Biochemist: Two sequences to begin with, the target first and then the 94-residue minibinder we start from.
Target, a corrinoid adenosyltransferase from a Marinimicrobia bacterium: MRLSKISTKTGDTGKSALAKGERLDKHDPFFEVLGDLDELNAWVGHIRSSNDVKDIDKKLESIQQDLFNLGGEISLKGEHSLFDEIRTKELESDIENWNEKLPPLKEFILPGGEEILSRMHIARTVCRRSERKISKLDHSLPHYEKWIPYINRLSDWFFVLARYINSQSDQSETMWNRE
Starting binder: GEEEDLAATKENAEDSKEFIREFKRLLAKADPDSRNADNYRKRIKVSKELLAEFEAAIAAAAAGESSKVGGKTLRDLALIGWLLKKFFKKILSN

Here is the predicted structure of the unmutated complex.
Amino acid sequence: MRLSKISTKTGDTGKSALAKGERLDKHDPFFEVLGDLDELNAWVGHIRSSNDVKDIDKKLESIQQDLFNLGGEISLKGEHSLFDEIRTKELESDIENWNEKLPPLKEFILPGGEEILSRMHIARTVCRRSERKISKLDHSLPHYEKWIPYINRLSDWFFVLARYINSQSDQSETMWNRE
Amino acid sequence: GEEEDLAATKENAEDSKEFIREFKRLLAKADPDSRNADNYRKRIKVSKELLAEFEAAIAAAAAGESSKVGGKTLRDLALIGWLLKKFFKKILSN
Repeated sequence: MRLSKISTKTGDTGKSALAKGERLDKHDPFFEVLGDLDELNAWVGHIRSSNDVKDIDKKLESIQQDLFNLGGEISLKGEHSLFDEIRTKELESDIENWNEKLPPLKEFILPGGEEILSRMHIARTVCRRSERKISKLDHSLPHYEKWIPYINRLSDWFFVLARYINSQSDQSETMWNRE
Repeated sequence: GEEEDLAATKENAEDSKEFIREFKRLLAKADPDSRNADNYRKRIKVSKELLAEFEAAIAAAAAGESSKVGGKTLRDLALIGWLLKKFFKKILSN
């Protein structure tokens, strides 16, 4: 697909204005949030590269779509709706379902999924950073009330999923240790 | 300046037309009751709304009038289009 390219025969003023706008606005709260969401989406992609479970992969892909929708809506300052708040409730449902299948935390969980765990932990911390930056945006923006709940819940979602995957990947090792 | 912002807004209008075409193509392939179809419809709707804003500002500039649309300057429109392109391009390249 070819979206567009700018080639100015009279100079780079068109591209320079866009690049300059980006550089001038990099400390703008919106650019900081969008940068964090972009990074978070990349970490979700990195998690997907280490995941073999098809149903989990579909959920991770849905998260990437949410992050695109959320990023798009925030970039429009909430003036156009792209992000559906039902997704927050769907994350809550996933968390509840996984928690029902998890044993109580009693001991350190071991290495059979450590790379996935590490990647999810990083994604969780980026969620927390994104949440802090979103909280600095103008709270009167249209649709603002949808943004914090989603990113906050996504942090929990990664934590619980990491526990769930670890419990499944350690099934033979964990049963040995747990007797 | 204003010439650069107008040129960027014209590019954003063309990009919006391409987004509409591409998301319509994806929508035609999608299960119409799916979340993907809902997302494509929303992206088409937003792209059409922004296209109308871009075209109104371009027409006003050509007429020598204020290019503000819905309280947005040409600079605002240029930046909005650039930011949205960043996100939609990633979706369409996946």
What does the binding site look like?

Structural biologist: It is mostly helical and mixed in character. The target offers a greasy surface that includes L18, F31, L34, F68, L76 and L82. Around it sit polar and charged groups: D25, D28, D38, Q65, N69, E79, H80, D84 and R87. The binder covers this with helix 2, helix 3 and the loop between them, plus a small contribution from helix 1. Every structure and every binding outcome we discuss is computed; nobody has measured an affinity here.

Biochemist: The first mutant is K86L, in helix 3. K86 only grazes the target's E22. What does the edit do?

Structural biologist: It leaves predicted binding about unchanged, so the starting design remains the best design so far. L86 makes no lasting contact with the target. Nearby, the binder's W82 gains packing on the target's G21 while L83 loses F31. The old lysine had little to lose, which probably explains the flat result.

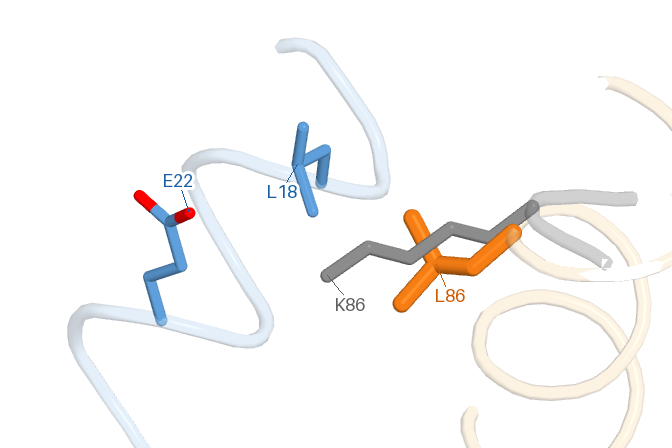
Close-up of K86L, with the old side chain in gray, the new one in orange and target residues L18 and E22 in blue. Here and below, any dashes link polar atoms that lie close in one sampled model; only those that persist from model to model count as bonds in the text.

Biochemist: Next is A8K/E18D/F19Y/R43L. In helix 1, A8 packs on the target's L18, while E18 and F19 touch nothing. In helix 2, R43 hydrogen-bonds to Q65 and N69. How does the combination fare?

Structural biologist: Predicted binding again stays about level, and none of the four edits is carried forward. K8 loses the L18 contact, and D18 and Y19 remain without partners. L43 gives up both hydrogen bonds but packs on the target's F68 and L82. The binder also shifts in its modelled position. Perhaps the new greasy contacts offset the lost polar ones, though four edits at once can't prove it.

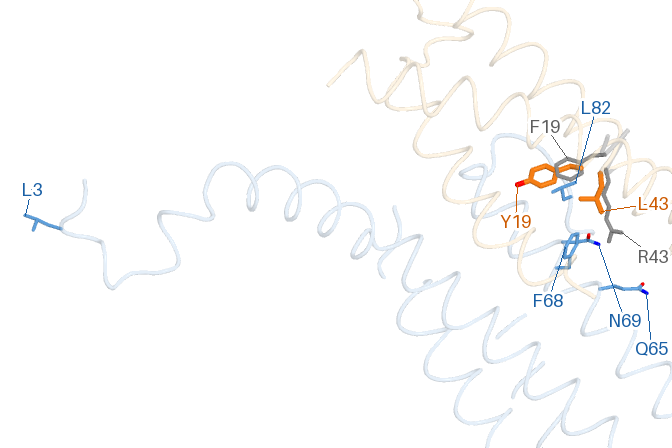
Close-up of R43L and F19Y, with target residues L3, Q65, F68, N69 and L82.

Biochemist: Now R35M/I80M/F87V/K89R, still on the starting design. R35 sits in helix 2, where it packs against the target's R87, a like charge, and forms a salt bridge with E90. In helix 3, I80 just brushes L76, F87 packs on L34, F68 and G71, and K89 has no contact.

Structural biologist: This mutant is predicted to strengthen binding strongly, so all four edits are carried forward. M35 packs on the target's S62 and R87, M80 packs properly on L76, and V87 sits against F68 and G72. R89 still touches nothing. One plausible factor is that M35 removes the charge clash with R87, but the edits arrived together and the credit can't be divided.

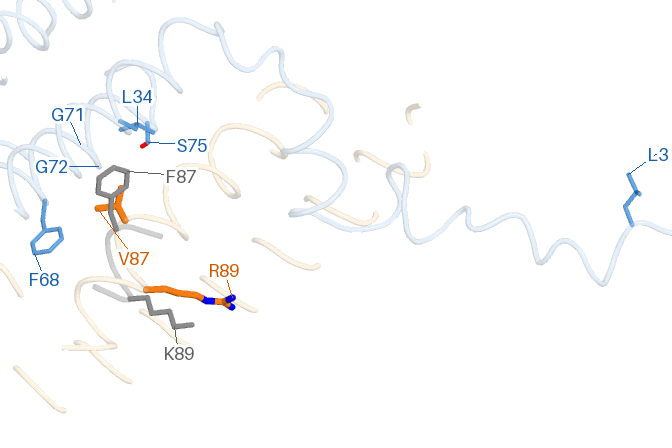
Close-up of F87V and K89R, with target residues L3, L34, F68, G71, G72 and S75.

Biochemist: On that design, take E11K/N36L/V46I/L83W. E11 is free of the target. N36 lightly touches E61 and Q65, V46 packs on H80 and L82, and L83 packs on L34 and S75.

Structural biologist: The mutant is predicted to weaken binding strongly, and the best design so far stands. W83 actually gathers contacts: it packs on L34, L37, D38 and G71 and hydrogen-bonds to the backbone of F68. Yet the pose shifts, I46 keeps only a light touch on L82, L36 and K11 touch nothing, and the binder's L84 loses L76. The bulk of tryptophan may be what displaces the helix, but the other edits could contribute.

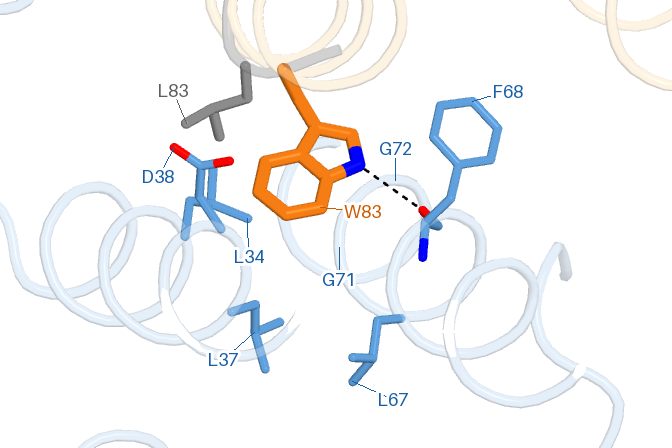
Close-up of L83W, the old binder laid onto the new pose, with target residues L34, L37, D38, L67, F68, G71 and G72.

Biochemist: L83W returns in different company: R43H/E49F/L50I/L83W. R43 hydrogen-bonds to Q65 and N69, E49 hydrogen-bonds to H80 and packs on it, L50 packs on L76 and H80, and L83 is as before.

Structural biologist: Once more the prediction is much weaker binding, and nothing is kept. H43 only skims N69 and L82, F49 packs on H80 without the hydrogen bond, I50 loses the target altogether, and W83 packs on L34 alone. M35 also loses its contacts. Lost polar partners on helix 2 are a likely part of the problem, but no single edit can be blamed.

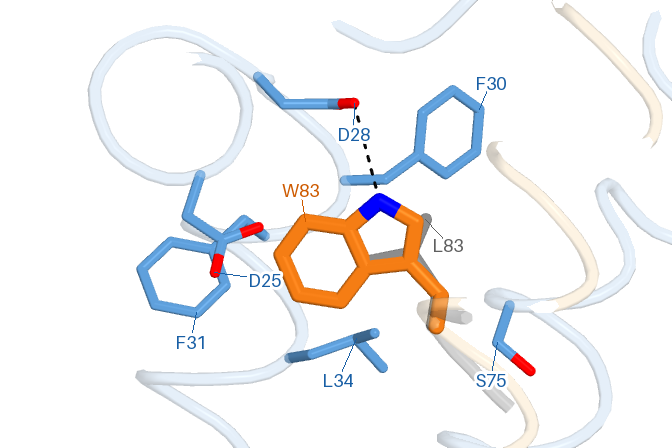
Close-up of L83W, with target residues D25, D28, F30, F31, L34 and S75.

Biochemist: What about E11R/K42E/V87E/K90N? E11 makes no contact. K42 packs on the target's L82 and forms a salt bridge with D84. V87 packs on F68 and G72, and K90 packs on D38 and F68 with a salt bridge to D38.

Structural biologist: Binding is predicted to weaken strongly, so the best design so far is unchanged. The model doesn't settle on a placement of the binder that can be trusted, so there are no new contacts to read. Charge offers a reasonable guess: E42 would bring a negative group towards D84, and N90 can't form a salt bridge with D38. How much each edit matters stays open.

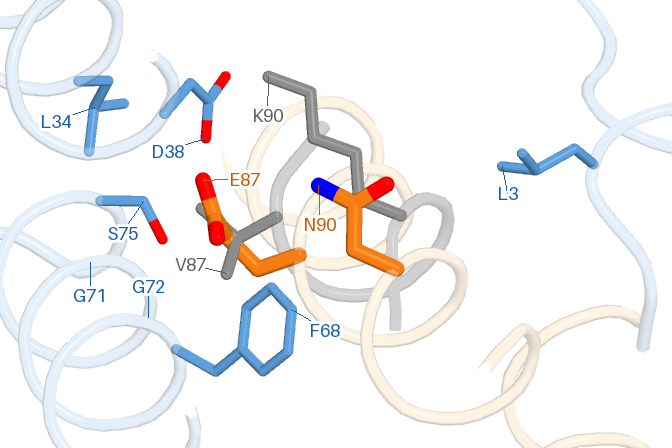
Close-up of V87E and K90N, with target residues L3, L34, D38, F68, G71, G72 and S75.

Biochemist: A single edit now, D5I in helix 1. D5 has no steady contact with the target.

Structural biologist: Predicted binding hardly moves, and D5 stays. I5 finds no partner on the target either, so a neutral result is unsurprising.

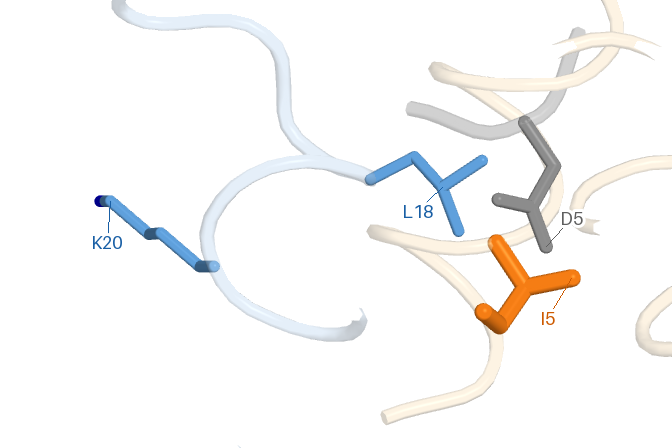
Close-up of D5I, with target residues L18 and K20.

Biochemist: And E11R by itself? E11 is another helix 1 residue that doesn't touch the target.

Structural biologist: No real change is predicted, and the edit isn't carried forward. R11 makes no contact, even with its charge reversed. That suggests E11R was not the main trouble in the earlier combination with K42E, V87E and K90N.

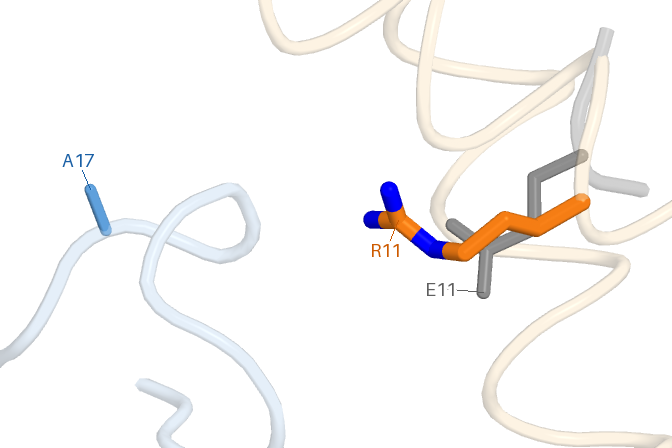
Close-up of E11R, with target residue A17.

Biochemist: Back to position 5 with D5S, replacing the same contact-free aspartate.

Structural biologist: Predicted binding is about the same again, and the best design so far keeps D5. S5 comes just within reach of the target's L18, a faint contact that a small polar side chain probably can't turn into much.

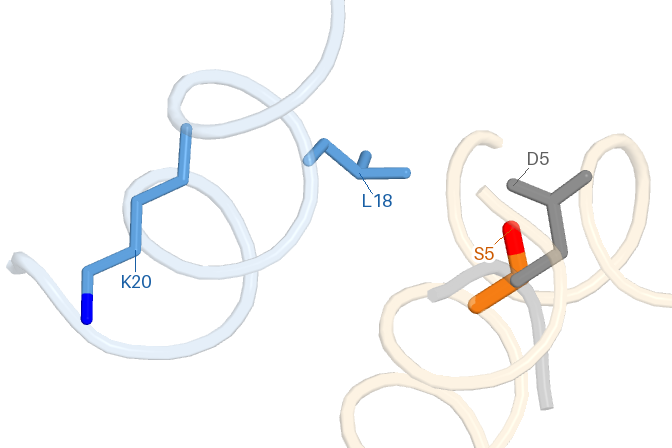
Close-up of D5S, with target residues L18 and K20.

Biochemist: K42P goes into the middle of helix 2. K42 packs on L82 and holds a salt bridge with D84.

Structural biologist: This one edit is predicted to weaken binding strongly, and it is dropped. P42 barely meets L82 and has no charge for D84. The pose shifts too: M35 loses S62 and R87, and L50 loses H80, although R43 gains a hydrogen bond to the backbone of Q65. Proline fits poorly inside a helix, so the damage likely goes beyond the missing salt bridge.

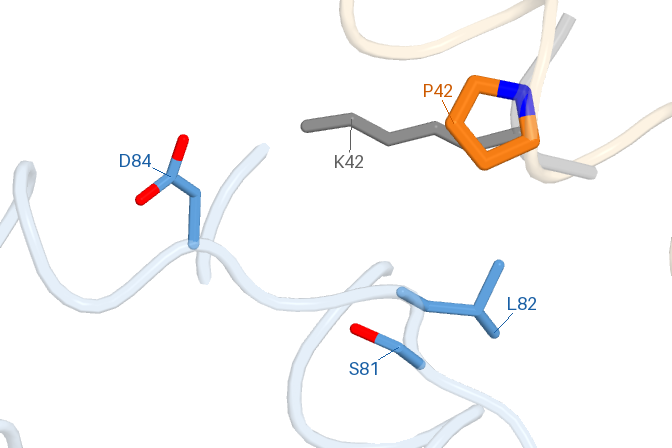
Close-up of K42P, with target residues S81, L82 and D84.

Biochemist: L79Y is next, in helix 3. L79 packs on the target's K20 and L24.

Structural biologist: It is predicted to strengthen binding, a plain gain, and Y79 is carried forward. The tyrosine packs on L18 and D28 and hydrogen-bonds to D28. Being both aromatic and polar probably suits a spot where a greasy residue lies near an acid. Because this edit stands alone, the predicted gain belongs to it.

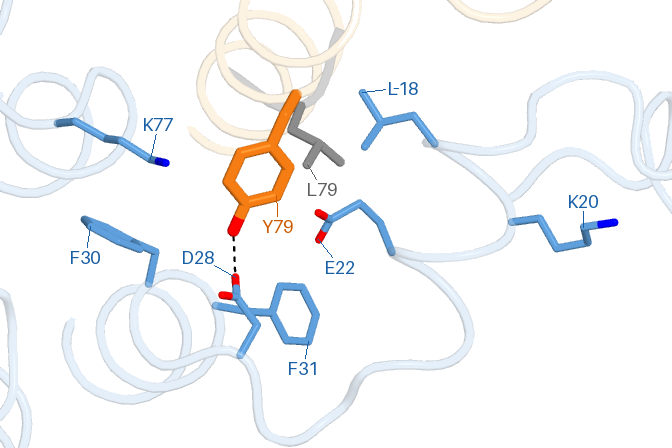
Close-up of L79Y, with target residues L18, K20, E22, D28, F30, F31 and K77.

Biochemist: With Y79 in place, consider D5E/K72R/Y79F/K90Q. D5 now lightly touches L18. K72, in the loop, has a salt bridge with E79 of the target. Y79 has the contacts you just gave, and K90 packs on D38 and F68 with its salt bridge to D38.

Structural biologist: Predicted binding weakens strongly, so the four edits are set aside. R72 keeps the salt bridge and adds packing on E79. F79 holds on to D28 by packing only and loses L18. Q90 replaces the salt bridge with a hydrogen bond to D38, and E5 touches nothing. Losing polar or charged links to D28 and D38 may explain the drop, but the edits can't be separated.

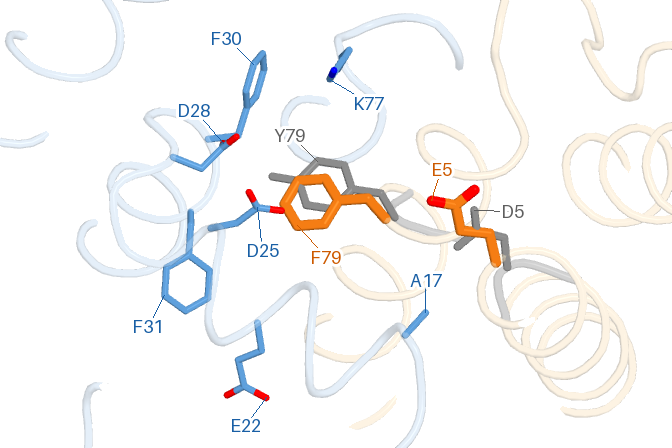
Close-up of Y79F and D5E, with target residues A17, E22, D25, D28, F30, F31 and K77.

Biochemist: Then E55Q/K72F/L84F/N94Q. E55 and N94 have no target contacts, K72 has its salt bridge with E79, and L84 packs on G72 and L76.

Structural biologist: The combination is predicted to strengthen binding, again plainly, and all four edits are carried forward. F72 trades the salt bridge for packing on E79, and F84 packs on the same G72 and L76. Q94 just touches F68, and Q55 touches nothing. V87 also gains L34 and G71. The larger surface of F84 could help, but that is a guess within a group of four.

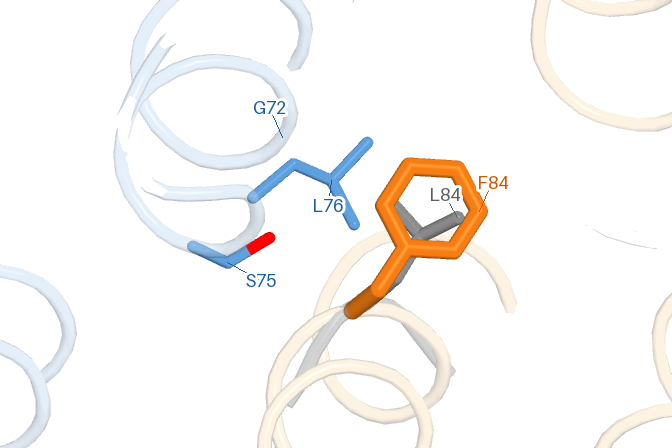
Close-up of L84F, with target residues G72, S75 and L76.

Biochemist: W82Y alone, on that design. W82 packs on D25 and F31.

Structural biologist: Predicted binding is roughly unchanged, and W82 stays. Y82 packs on L18 instead. One aromatic side chain appears able to stand in for the other by using a different neighbour.

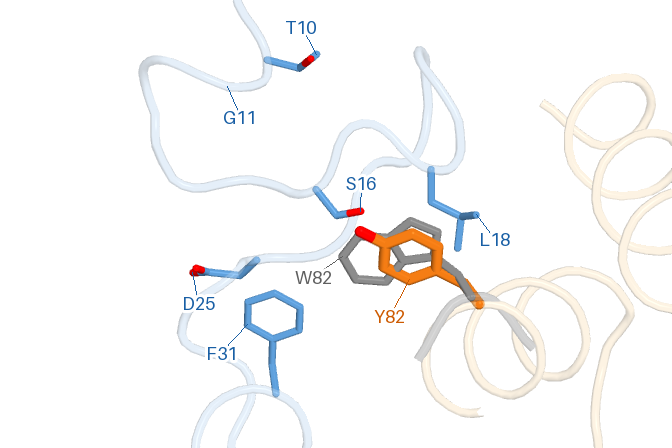
Close-up of W82Y, with target residues T10, G11, S16, L18, D25 and F31.

Biochemist: And D15E/E49L/R75F/K90R? D15 is free of the target, E49 hydrogen-bonds to H80 and packs on it, R75 packs on L18, and K90 has its contacts with D38 and F68.

Structural biologist: The prediction is strongly weakened binding, and none of these edits is kept. L49 still packs on H80 but has no hydrogen bond. F75 only grazes F31, R90 keeps the D38 salt bridge without the packing, and E15 touches nothing. The pose shifts, and K42 loses its salt bridge with D84. The lost polar contacts fit the result, though they don't single out a culprit.

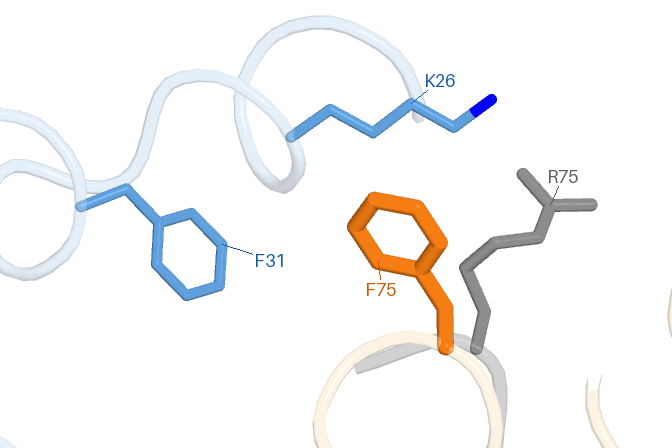
Close-up of R75F, the old binder laid onto the new pose, with target residues K26 and F31.

Biochemist: So which design ends up on top?

Structural biologist: The one carrying R35M/I80M/F87V/K89R, then L79Y, then E55Q/K72F/L84F/N94Q. It is predicted to bind far more strongly than the starting design.
Final binder: GEEEDLAATKENAEDSKEFIREFKRLLAKADPDSMNADNYRKRIKVSKELLAEFQAAIAAAAAGESSKVGGFTLRDLAYMGWLFKKVFRKILSQ

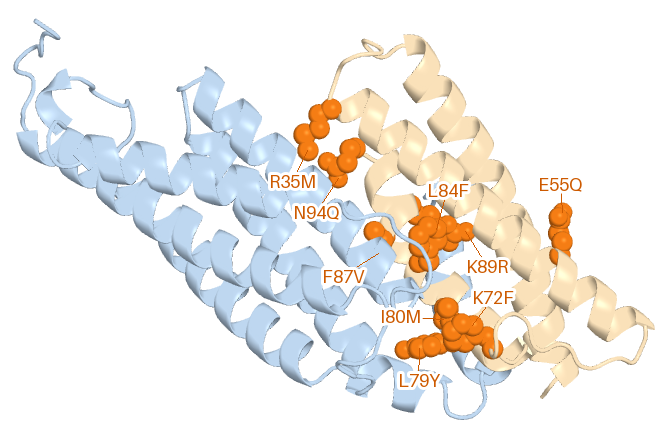
The whole final complex, with the target in pale blue, the binder in pale orange and the side chains that differ from the start as orange spheres.

Biochemist: What does this target want from a binder, then?

Structural biologist: The predictions favor a greasy core with well-placed polar contacts around it. In helix 3, the clearest lesson is tyrosine at 79, beside the target's L18 and D28. Position 82 accepts tryptophan or tyrosine. Leucine at 83 is the safer choice, since tryptophan appears in two failing combinations. Valine at 87, methionine at 80 and phenylalanine at 84 all belong to improved designs, but none was tested alone.

Biochemist: And the charged and polar positions?

Structural biologist: On helix 2, keep K42 for D84 and avoid proline there. E49 suits H80, and R43 suits Q65 and N69, although leucine at 43 was tolerated in one combination. Methionine at 35 avoids placing a positive charge against R87. On helix 3, K90 pairs with D38; asparagine, glutamine and arginine there all came in weakened combinations, so the case for lysine is suggestive rather than proven. In the loop, phenylalanine at 72 arrived with a gain, but its own share is unknown. Positions 5 and 11 matter little in the single edits tried, so effort is better spent on the two helices that carry the interface.